Side-chain choices in a minibinder against a SocA-like Panacea domain

The starting design is a 69-residue minibinder that rests its first and third helices against an antitoxin SocA-like Panacea domain-containing protein from Desulfobacterales. All structures and binding effects described here are computed, not measured.

Target sequence: MEFKYQPEKTVEAAGLFLKLHSKPMEYMKLIKLLYMADRVALDCMYETISGDKYYSMDYGPILSRVYNLIINGPRIAPNDLWFKYISSPSDYQINLLSDPGTDELCEEEEDIIKNVYSTFGMVDVWKISNLTHFFPEWTYPNGSSIPIHIEDILKAMNKSEGDIRYIRDNIFKEGAIDILLEEEENA

Starting design: GKLTIKQVVAKMILEPLDGMLKKPKDDPKIVAKARALMADIRATKQPTAADPKSFAQQAVDIMEEGLAS

A model of the two together, with the target as the first chain:
């Protein structure tokens, strides 16, 4: 069970967090804020904002695509949409280069981001990291990385097997629609 | 029922505090602080001017004290 990555929503969510912070942010704090926003969206909306994949790392959960863009992106994807709006790290910190706006985010997604920021945005990143170790979906990887499945997050939030099946079916339907649209573009 | 965005965000504080309290040998003062904070969060109170730290900041400080004890 995996959502499709949403690059426009992801950049706008990251941009909104950076705009609310209004100064350089440690990139790990941005990753934790995005993880928590996706966790809230999954609980409230039955879908994530980013559509990213998640891994347990020693300092807590990460977003796989976002982490790779931050760490390796200048080398592997220098023309990614991310780099139009968000700087590469300098001294572990990133900046908002320009405002991507929120046109790809719905009102509920914006409200999630604002509430996550108002709650955790001023908390030290290492304390946020420690807090995320208490999320039941996180497993200590001892220097490696361990996948966090969407089902694990849903179970951690006490969603029923019926809810999990409903979400799985919707992801399958969205995947089928995307294949059909790609076929129309390529025809 | 369905929880609000604020209630779901509050769960991300409440659940770690509850998880910390399930571990053995917590200091009674730390337990009392954690339970009082959880009650304030569930009652949707706001931090006072006398203690301007957010509930998330208070929670992570309590967790840090609990690990040190």
């Amino acid at each position: 069970m995996e959502f499709k990555y949403q690059p426009e929503k992801t950049v706008e969510a990251a941009g909104l967090f950076l705009k609310l912070h209004s100064k350089p942010m440690e990139y790990m704090k941005l990753i934790k804020l995005l993880y928590m926003a996706d966790r809230v969206a999954l609980d409230c909306m039955y879908e994530t904002i980013s559509g990213d994949k998640y891994y347990s790392m020693d300092y807590g959960p990460i977003l796989s695509r976002v982490y790779n863009l931050i760490i390796n992106g200048p080398r592997i994807a220098p023309n990614d949409l991310w780099f139009k709006y968000i700087s590469s790290p300098s001294d572990y910190q990133i900046n908002l280069l320009s405002d991507p706006g929120t046109d790809e985010l719905c009102e509920e997604e914006e409200d999630i981001i604002k509430n996550v920021y108002s709650t955790f945005g001023m908390v030290d990143v290492w304390k946020i990291s420690n807090l995320t170790h208490f999320f039941p979906e996180w497993t200590y990887p001892n220097g490696s990385s361990i996948p966090i499945h969407i089902e694990d997050i849903l179970k951690a939030m006490n969603k029923s097997e019926g809810d999990i099946r409903y979400i799985r079916d919707n992801i399958f339907k969205e995947g089928a629609i995307d294949i059909l649209l790609e076929e129309e573009e390529n025809a | 029922g369905k929880l609000t965005i604020k209630q779901v965000v509050a769960k991300m504080i409440l659940e770690p505090l509850d998880g910390m309290l399930k571990k053995p040998k917590d200091d009674p003062k730390i337990v009392a602080k954690a339970r009082a904070l959880m009650a304030d969060i569930r009652a949707t109170k706001q931090p006072t001017a006398a203690d301007p730290k957010s509930f998330a900041q208070q929670a992570v400080d309590i967790m840090e004290e609990g690990l040190a004890s």

Along binder helix 1, M12 sits among target M36, R39, V40, F120 and F135, I13 touches target F120, and P16 meets target L131, F134 and F135. On helix 3, A56 lies against target T119 and F120. Salt bridges join binder K11 to target D43, and binder D61 and E64 to target K127. Each trial mutates the best design so far and is compared with it.

Trial 1. What does A56->Q do in binder helix 3?

Prediction: Computed binding goes up. Glutamine keeps alanine's contacts with target T119 and F120, reaches V123 and hydrogen-bonds to the T119 backbone. The added reach plausibly helps, although contacts also shift elsewhere: binder K2 gains a salt bridge to target E108, while binder V60 loses target V123 and L131. Q56 is carried forward.

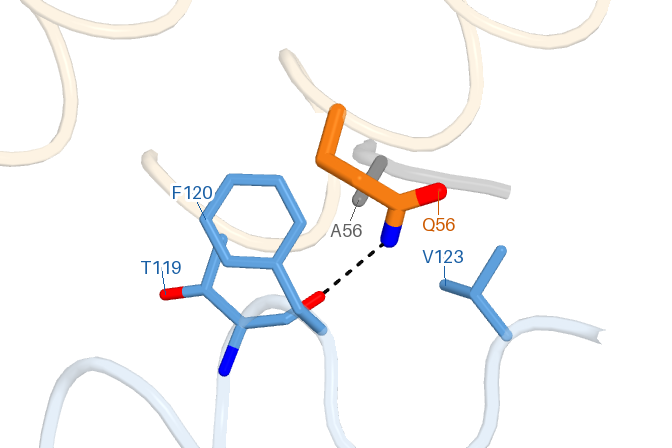
A56->Q beside target T119, F120 and V123, with the old side chain gray, the new one orange and target residues blue. These views use one predicted model apiece and draw its polar contacts as dashes; some don't hold up in repeat predictions, and the text doesn't count them.

Trial 2. What follows from combining I13->E in helix 1 with K53->S in helix 3?

Prediction: The pair is expected to reduce affinity greatly and is dropped. Beforehand, I13 rests on target F120 and K53 only grazes target S118 and T119. The variant cannot be placed reliably, so its contacts are unknown. Trading a hydrophobic contact for a charge at position 13 is a plausible cause, but neither mutation is tested alone.

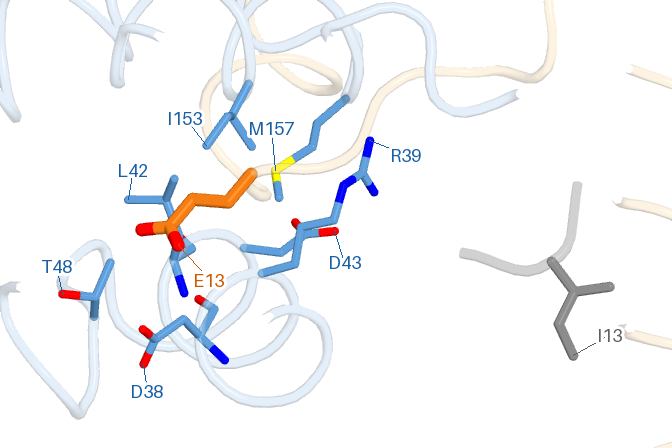
I13->E, overlaid on the earlier design's pose, with target residues including D38, R39, L42 and D43.

Trial 3. How does the design respond to M12->E in helix 1?

Prediction: Computed binding goes down sharply. Methionine fills a largely nonpolar site formed by target M36, R39, V40, F120 and F135, whereas the glutamate variant has no dependable bound arrangement. Stripping water from a carboxylate probably costs more than target R39 could repay. M12 stays.

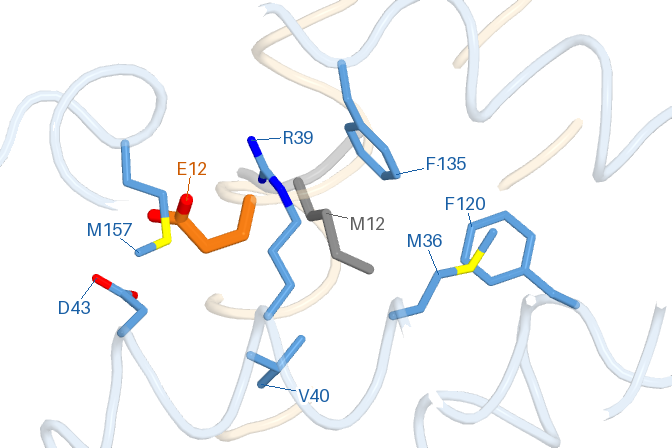
M12->E among target residues including M36, R39, V40, F120 and F135.

Trial 4. What happens with Q56->S?

Prediction: A large reduction in affinity is expected. Serine still hydrogen-bonds to the backbone of target T119 and touches T119 and F120, but no longer reaches V123. Binder K11 also loses its hydrogen bond to target M157. The bond to T119 therefore seems insufficient without a longer side chain covering the nearby surface. Q56 is retained.

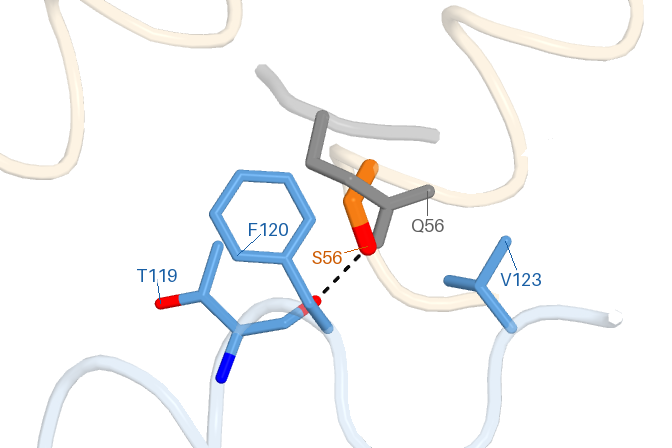
Q56->S beside target T119, F120 and V123.

Trial 5. What is the effect of P16->L in helix 1?

Prediction: This mutation is expected to enhance affinity. Leucine meets the same target residues as proline, L131, F134 and F135. It may fill this hydrophobic patch more fully, and it supplies the backbone NH that proline lacks, which should steady the helix. Binder M63 also gains contact with target K127 and N130. L16 joins Q56 in the best design so far.

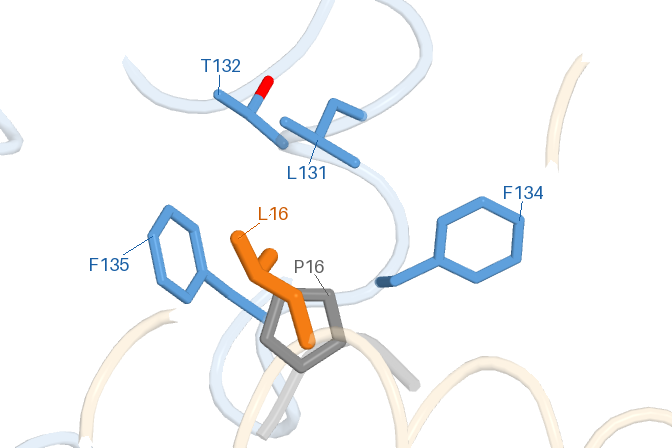
P16->L with target L131, T132, F134 and F135.

Trial 6. How do P24->F in helix 1 and P52->N in helix 3 fare together?

Prediction: Computed binding goes up. P24 has no lasting target contact, but phenylalanine reaches target F134. N52 touches target T119 as proline did. Binder E64 also gains a salt bridge to target K127, and binder L67 meets target N130. The aromatic contact or the removal of either proline could contribute, and the trial cannot separate them. Both mutations are carried forward.

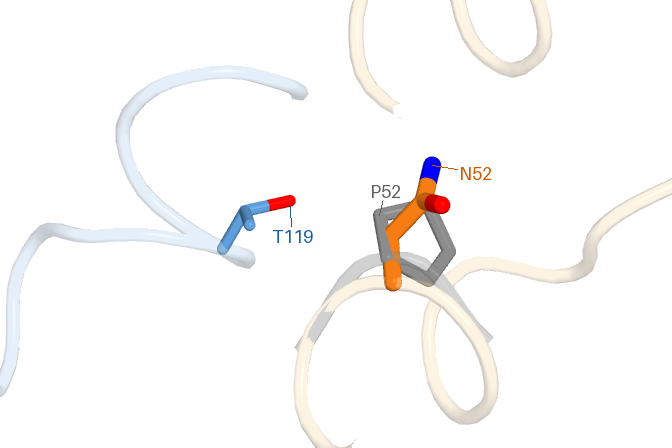
P52->N next to target T119.

Trial 7. What if helix 1 takes both K11->F and E15->I?

Prediction: Computed binding is about the same. The salt bridges from K11 to target D43 and from E15 to target R39 disappear, as does K11's hydrogen bond to the target M157 backbone. Instead, F11 touches target M157 and I15 touches target P136. These contacts, with relief of the repulsion between E15 and target D43, may offset the losses. Neither mutation is kept.

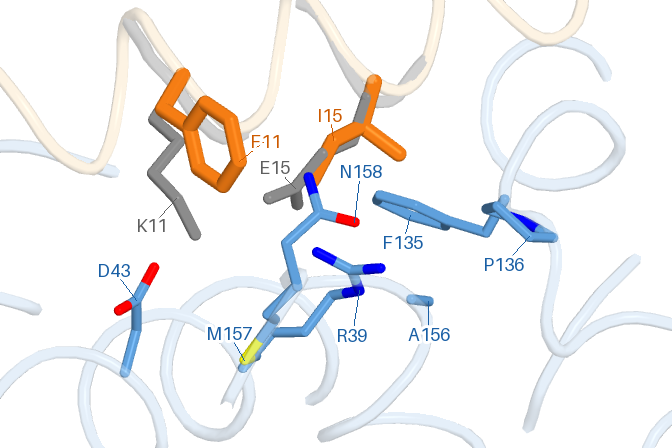
K11->F and E15->I with target residues including R39, D43, P136 and M157.

Trial 8. What does the charge reversal K6->E do in helix 1?

Prediction: Expected affinity hardly moves. Lysine hydrogen-bonds to target N115, while glutamate simply lies against it. That bond seems to be worth little, perhaps because water can replace it. K6 remains.

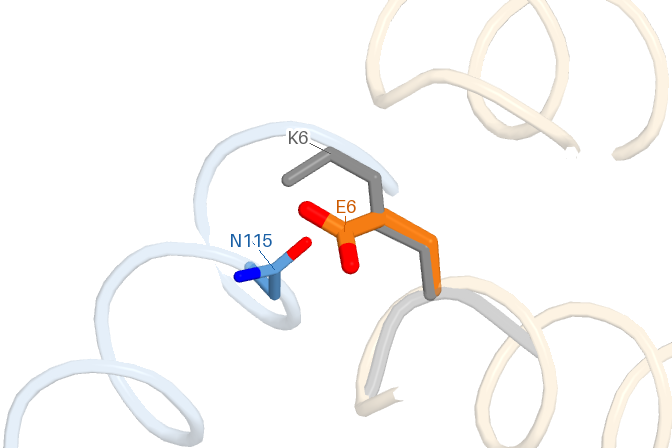
K6->E next to target N115.

Trial 9. What comes of pairing E15->M in helix 1 with E64->Q in helix 3?

Prediction: Computed binding holds roughly level. M15 stays against target M157 and Q64 against target K127, but the salt bridges to target R39 and K127 are gone. Surface ion pairs often gain little over their interactions with water, which may explain the tolerance. The pair is set aside.

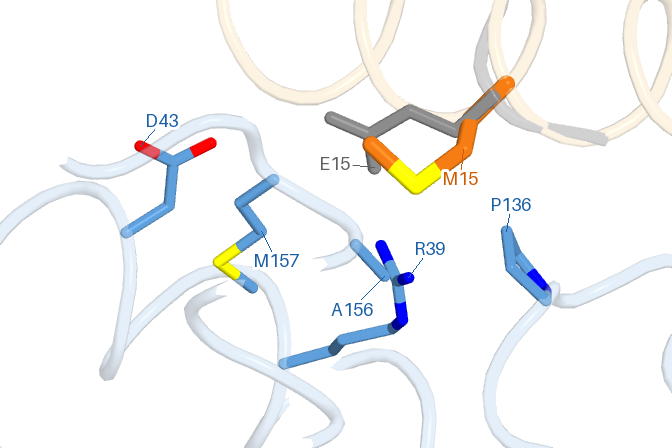
E15->M with target R39, D43, P136, A156 and M157.

Trial 10. How does I5->Q, early in helix 1, affect the design?

Prediction: Little change in affinity is expected. Isoleucine lies against target D111, I112 and N115. Glutamine still touches D111 and I112, and hydrogen-bonds to target N115 and the backbone of target E108 and I112. The new bonds may only repay the cost of taking an amide out of water. I5 stays.

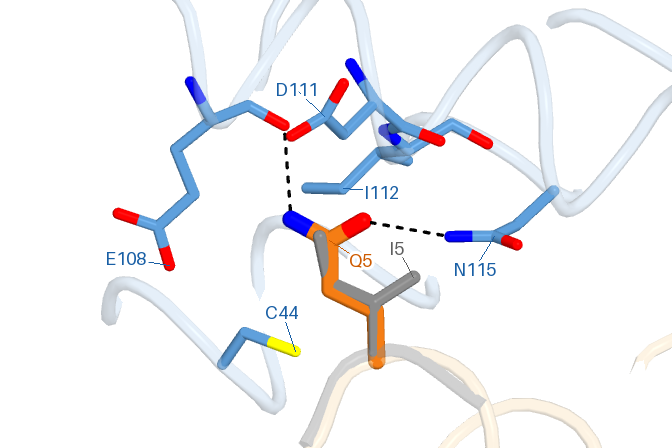
I5->Q among target C44, E108, D111, I112 and N115.

Trial 11. What results from M12->L together with K25->S in a binder loop?

Prediction: Computed binding is essentially unchanged. Leucine keeps methionine's contacts with target R39, F120 and F135 while losing M36 and V40. Neither residue at binder position 25 engages the target steadily. Set beside M12->E, this suggests that nonpolar character matters more than exact shape at position 12. The mutations are not adopted.

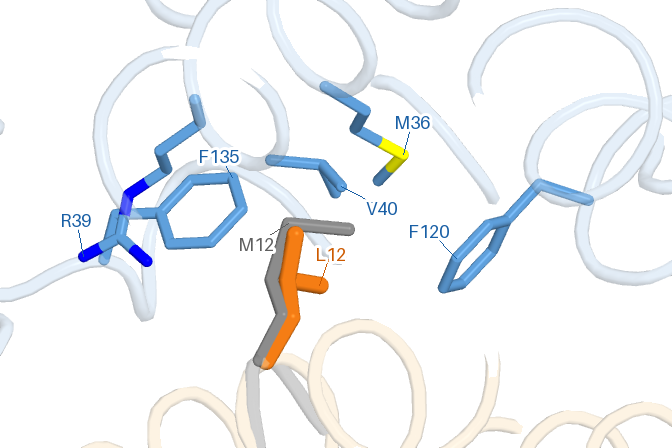
M12->L among target M36, R39, V40, F120 and F135.

Trial 12. What does E15->M do by itself?

Prediction: Affinity is expected to stay about where it is. Methionine lies along target R39, A156 and M157, giving up glutamate's attraction to R39 but also its repulsion from target D43. These effects may cancel. The similar outcome of trial 9 suggests that E64->Q matters little there. E15 remains.

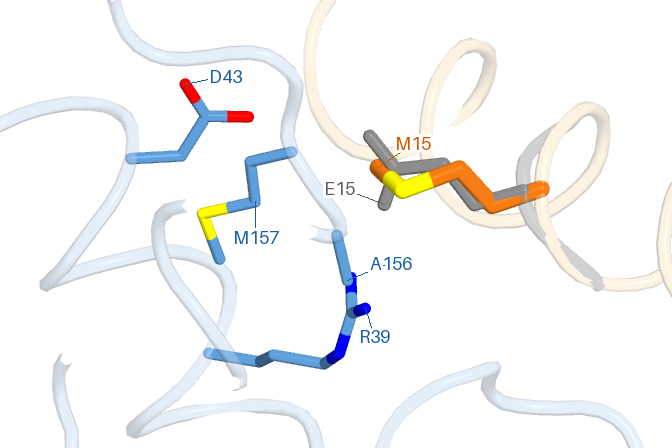
E15->M beside target R39, D43, A156 and M157.

Trial 13. What happens with I5->M?

Prediction: There is no appreciable shift in computed binding. Methionine touches target D111, I112 and N115, just as isoleucine does. With glutamine also tolerated, this site appears to accept side chains of similar bulk and differing polarity. I5 is retained.

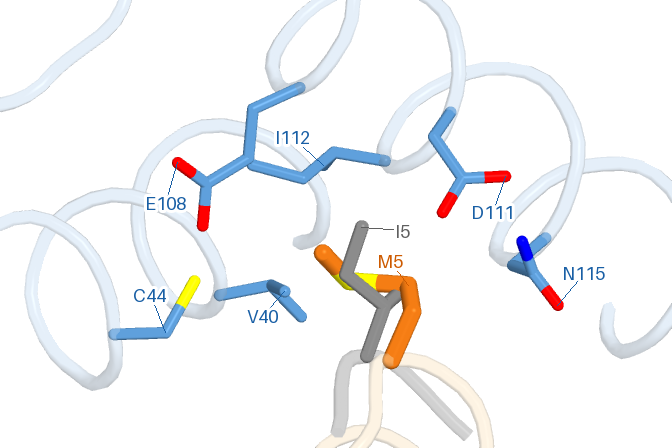
I5->M with target residues including D111, I112 and N115.

Trial 14. How does K6->T fare?

Prediction: Computed binding stays much the same. The shorter threonine loses lysine's hydrogen bond and only brushes target N115. As with glutamate, the bond appears dispensable. The best design so far keeps K6.

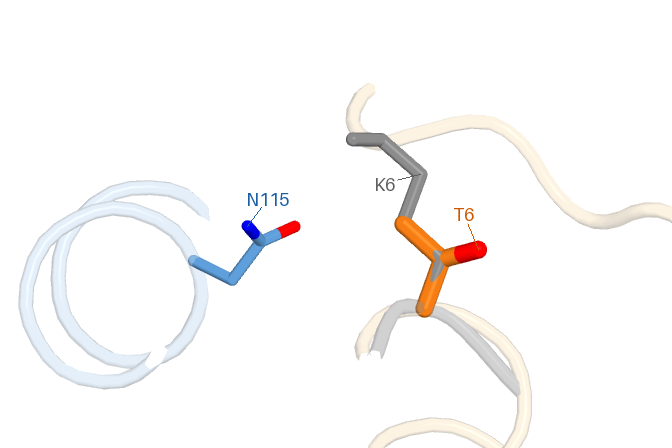
K6->T next to target N115.

Trial 15. What is the effect of Q56->K?

Prediction: Expected affinity is about equal. Lysine reproduces glutamine's hydrogen bond to the target T119 backbone and its contacts with T119, F120 and V123. Both long side chains reach V123, while the less favored alanine and serine do not, so reach appears to matter more than the difference between amide and amine. Q56 stays.

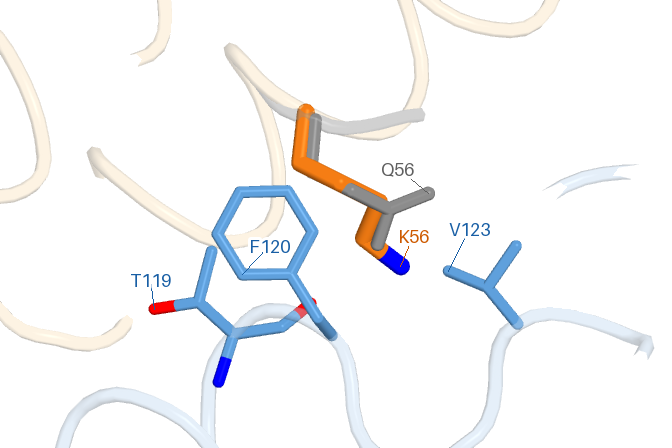
Q56->K beside target T119, F120 and V123.

The best design overall is that of trial 6, carrying P16->L, P24->F, P52->N and A56->Q. Its computed binding is far above that of the starting design, and its interface is predicted with confidence.

Final design: GKLTIKQVVAKMILELLDGMLKKFKDDPKIVAKARALMADIRATKQPTAADNKSFQQQAVDIMEEGLAS

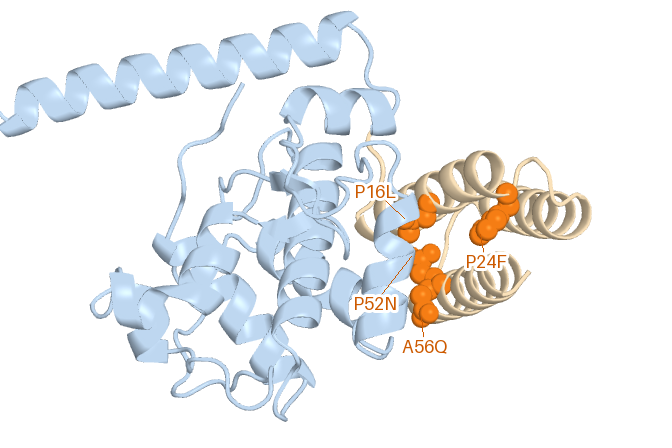
The whole final complex, with the target pale blue, the binder pale orange and side chains that differ from the start as orange spheres.

Against this target, the predictions favor a hydrophobic face on binder helix 1. Position 12 suits methionine or leucine against target F120 and F135, and position 16 prefers leucine to proline against target L131, F134 and F135. Binder I13 probably supports this face through target F120, though it is changed only alongside K53. On helix 3, position 56 favors a long hydrogen-bond donor, glutamine or lysine, that reaches both the target T119 backbone and V123. Binder F24, against target F134, and N52, against target T119, are favored as a pair over prolines.

Binder positions 5, 6, 11, 15 and 64 tolerate the replacements tried, and gaining or losing polar contacts there leaves computed binding about level. The predictions argue against glutamate at position 12, the combination of I13->E and K53->S, proline at position 16 and a short side chain at position 56.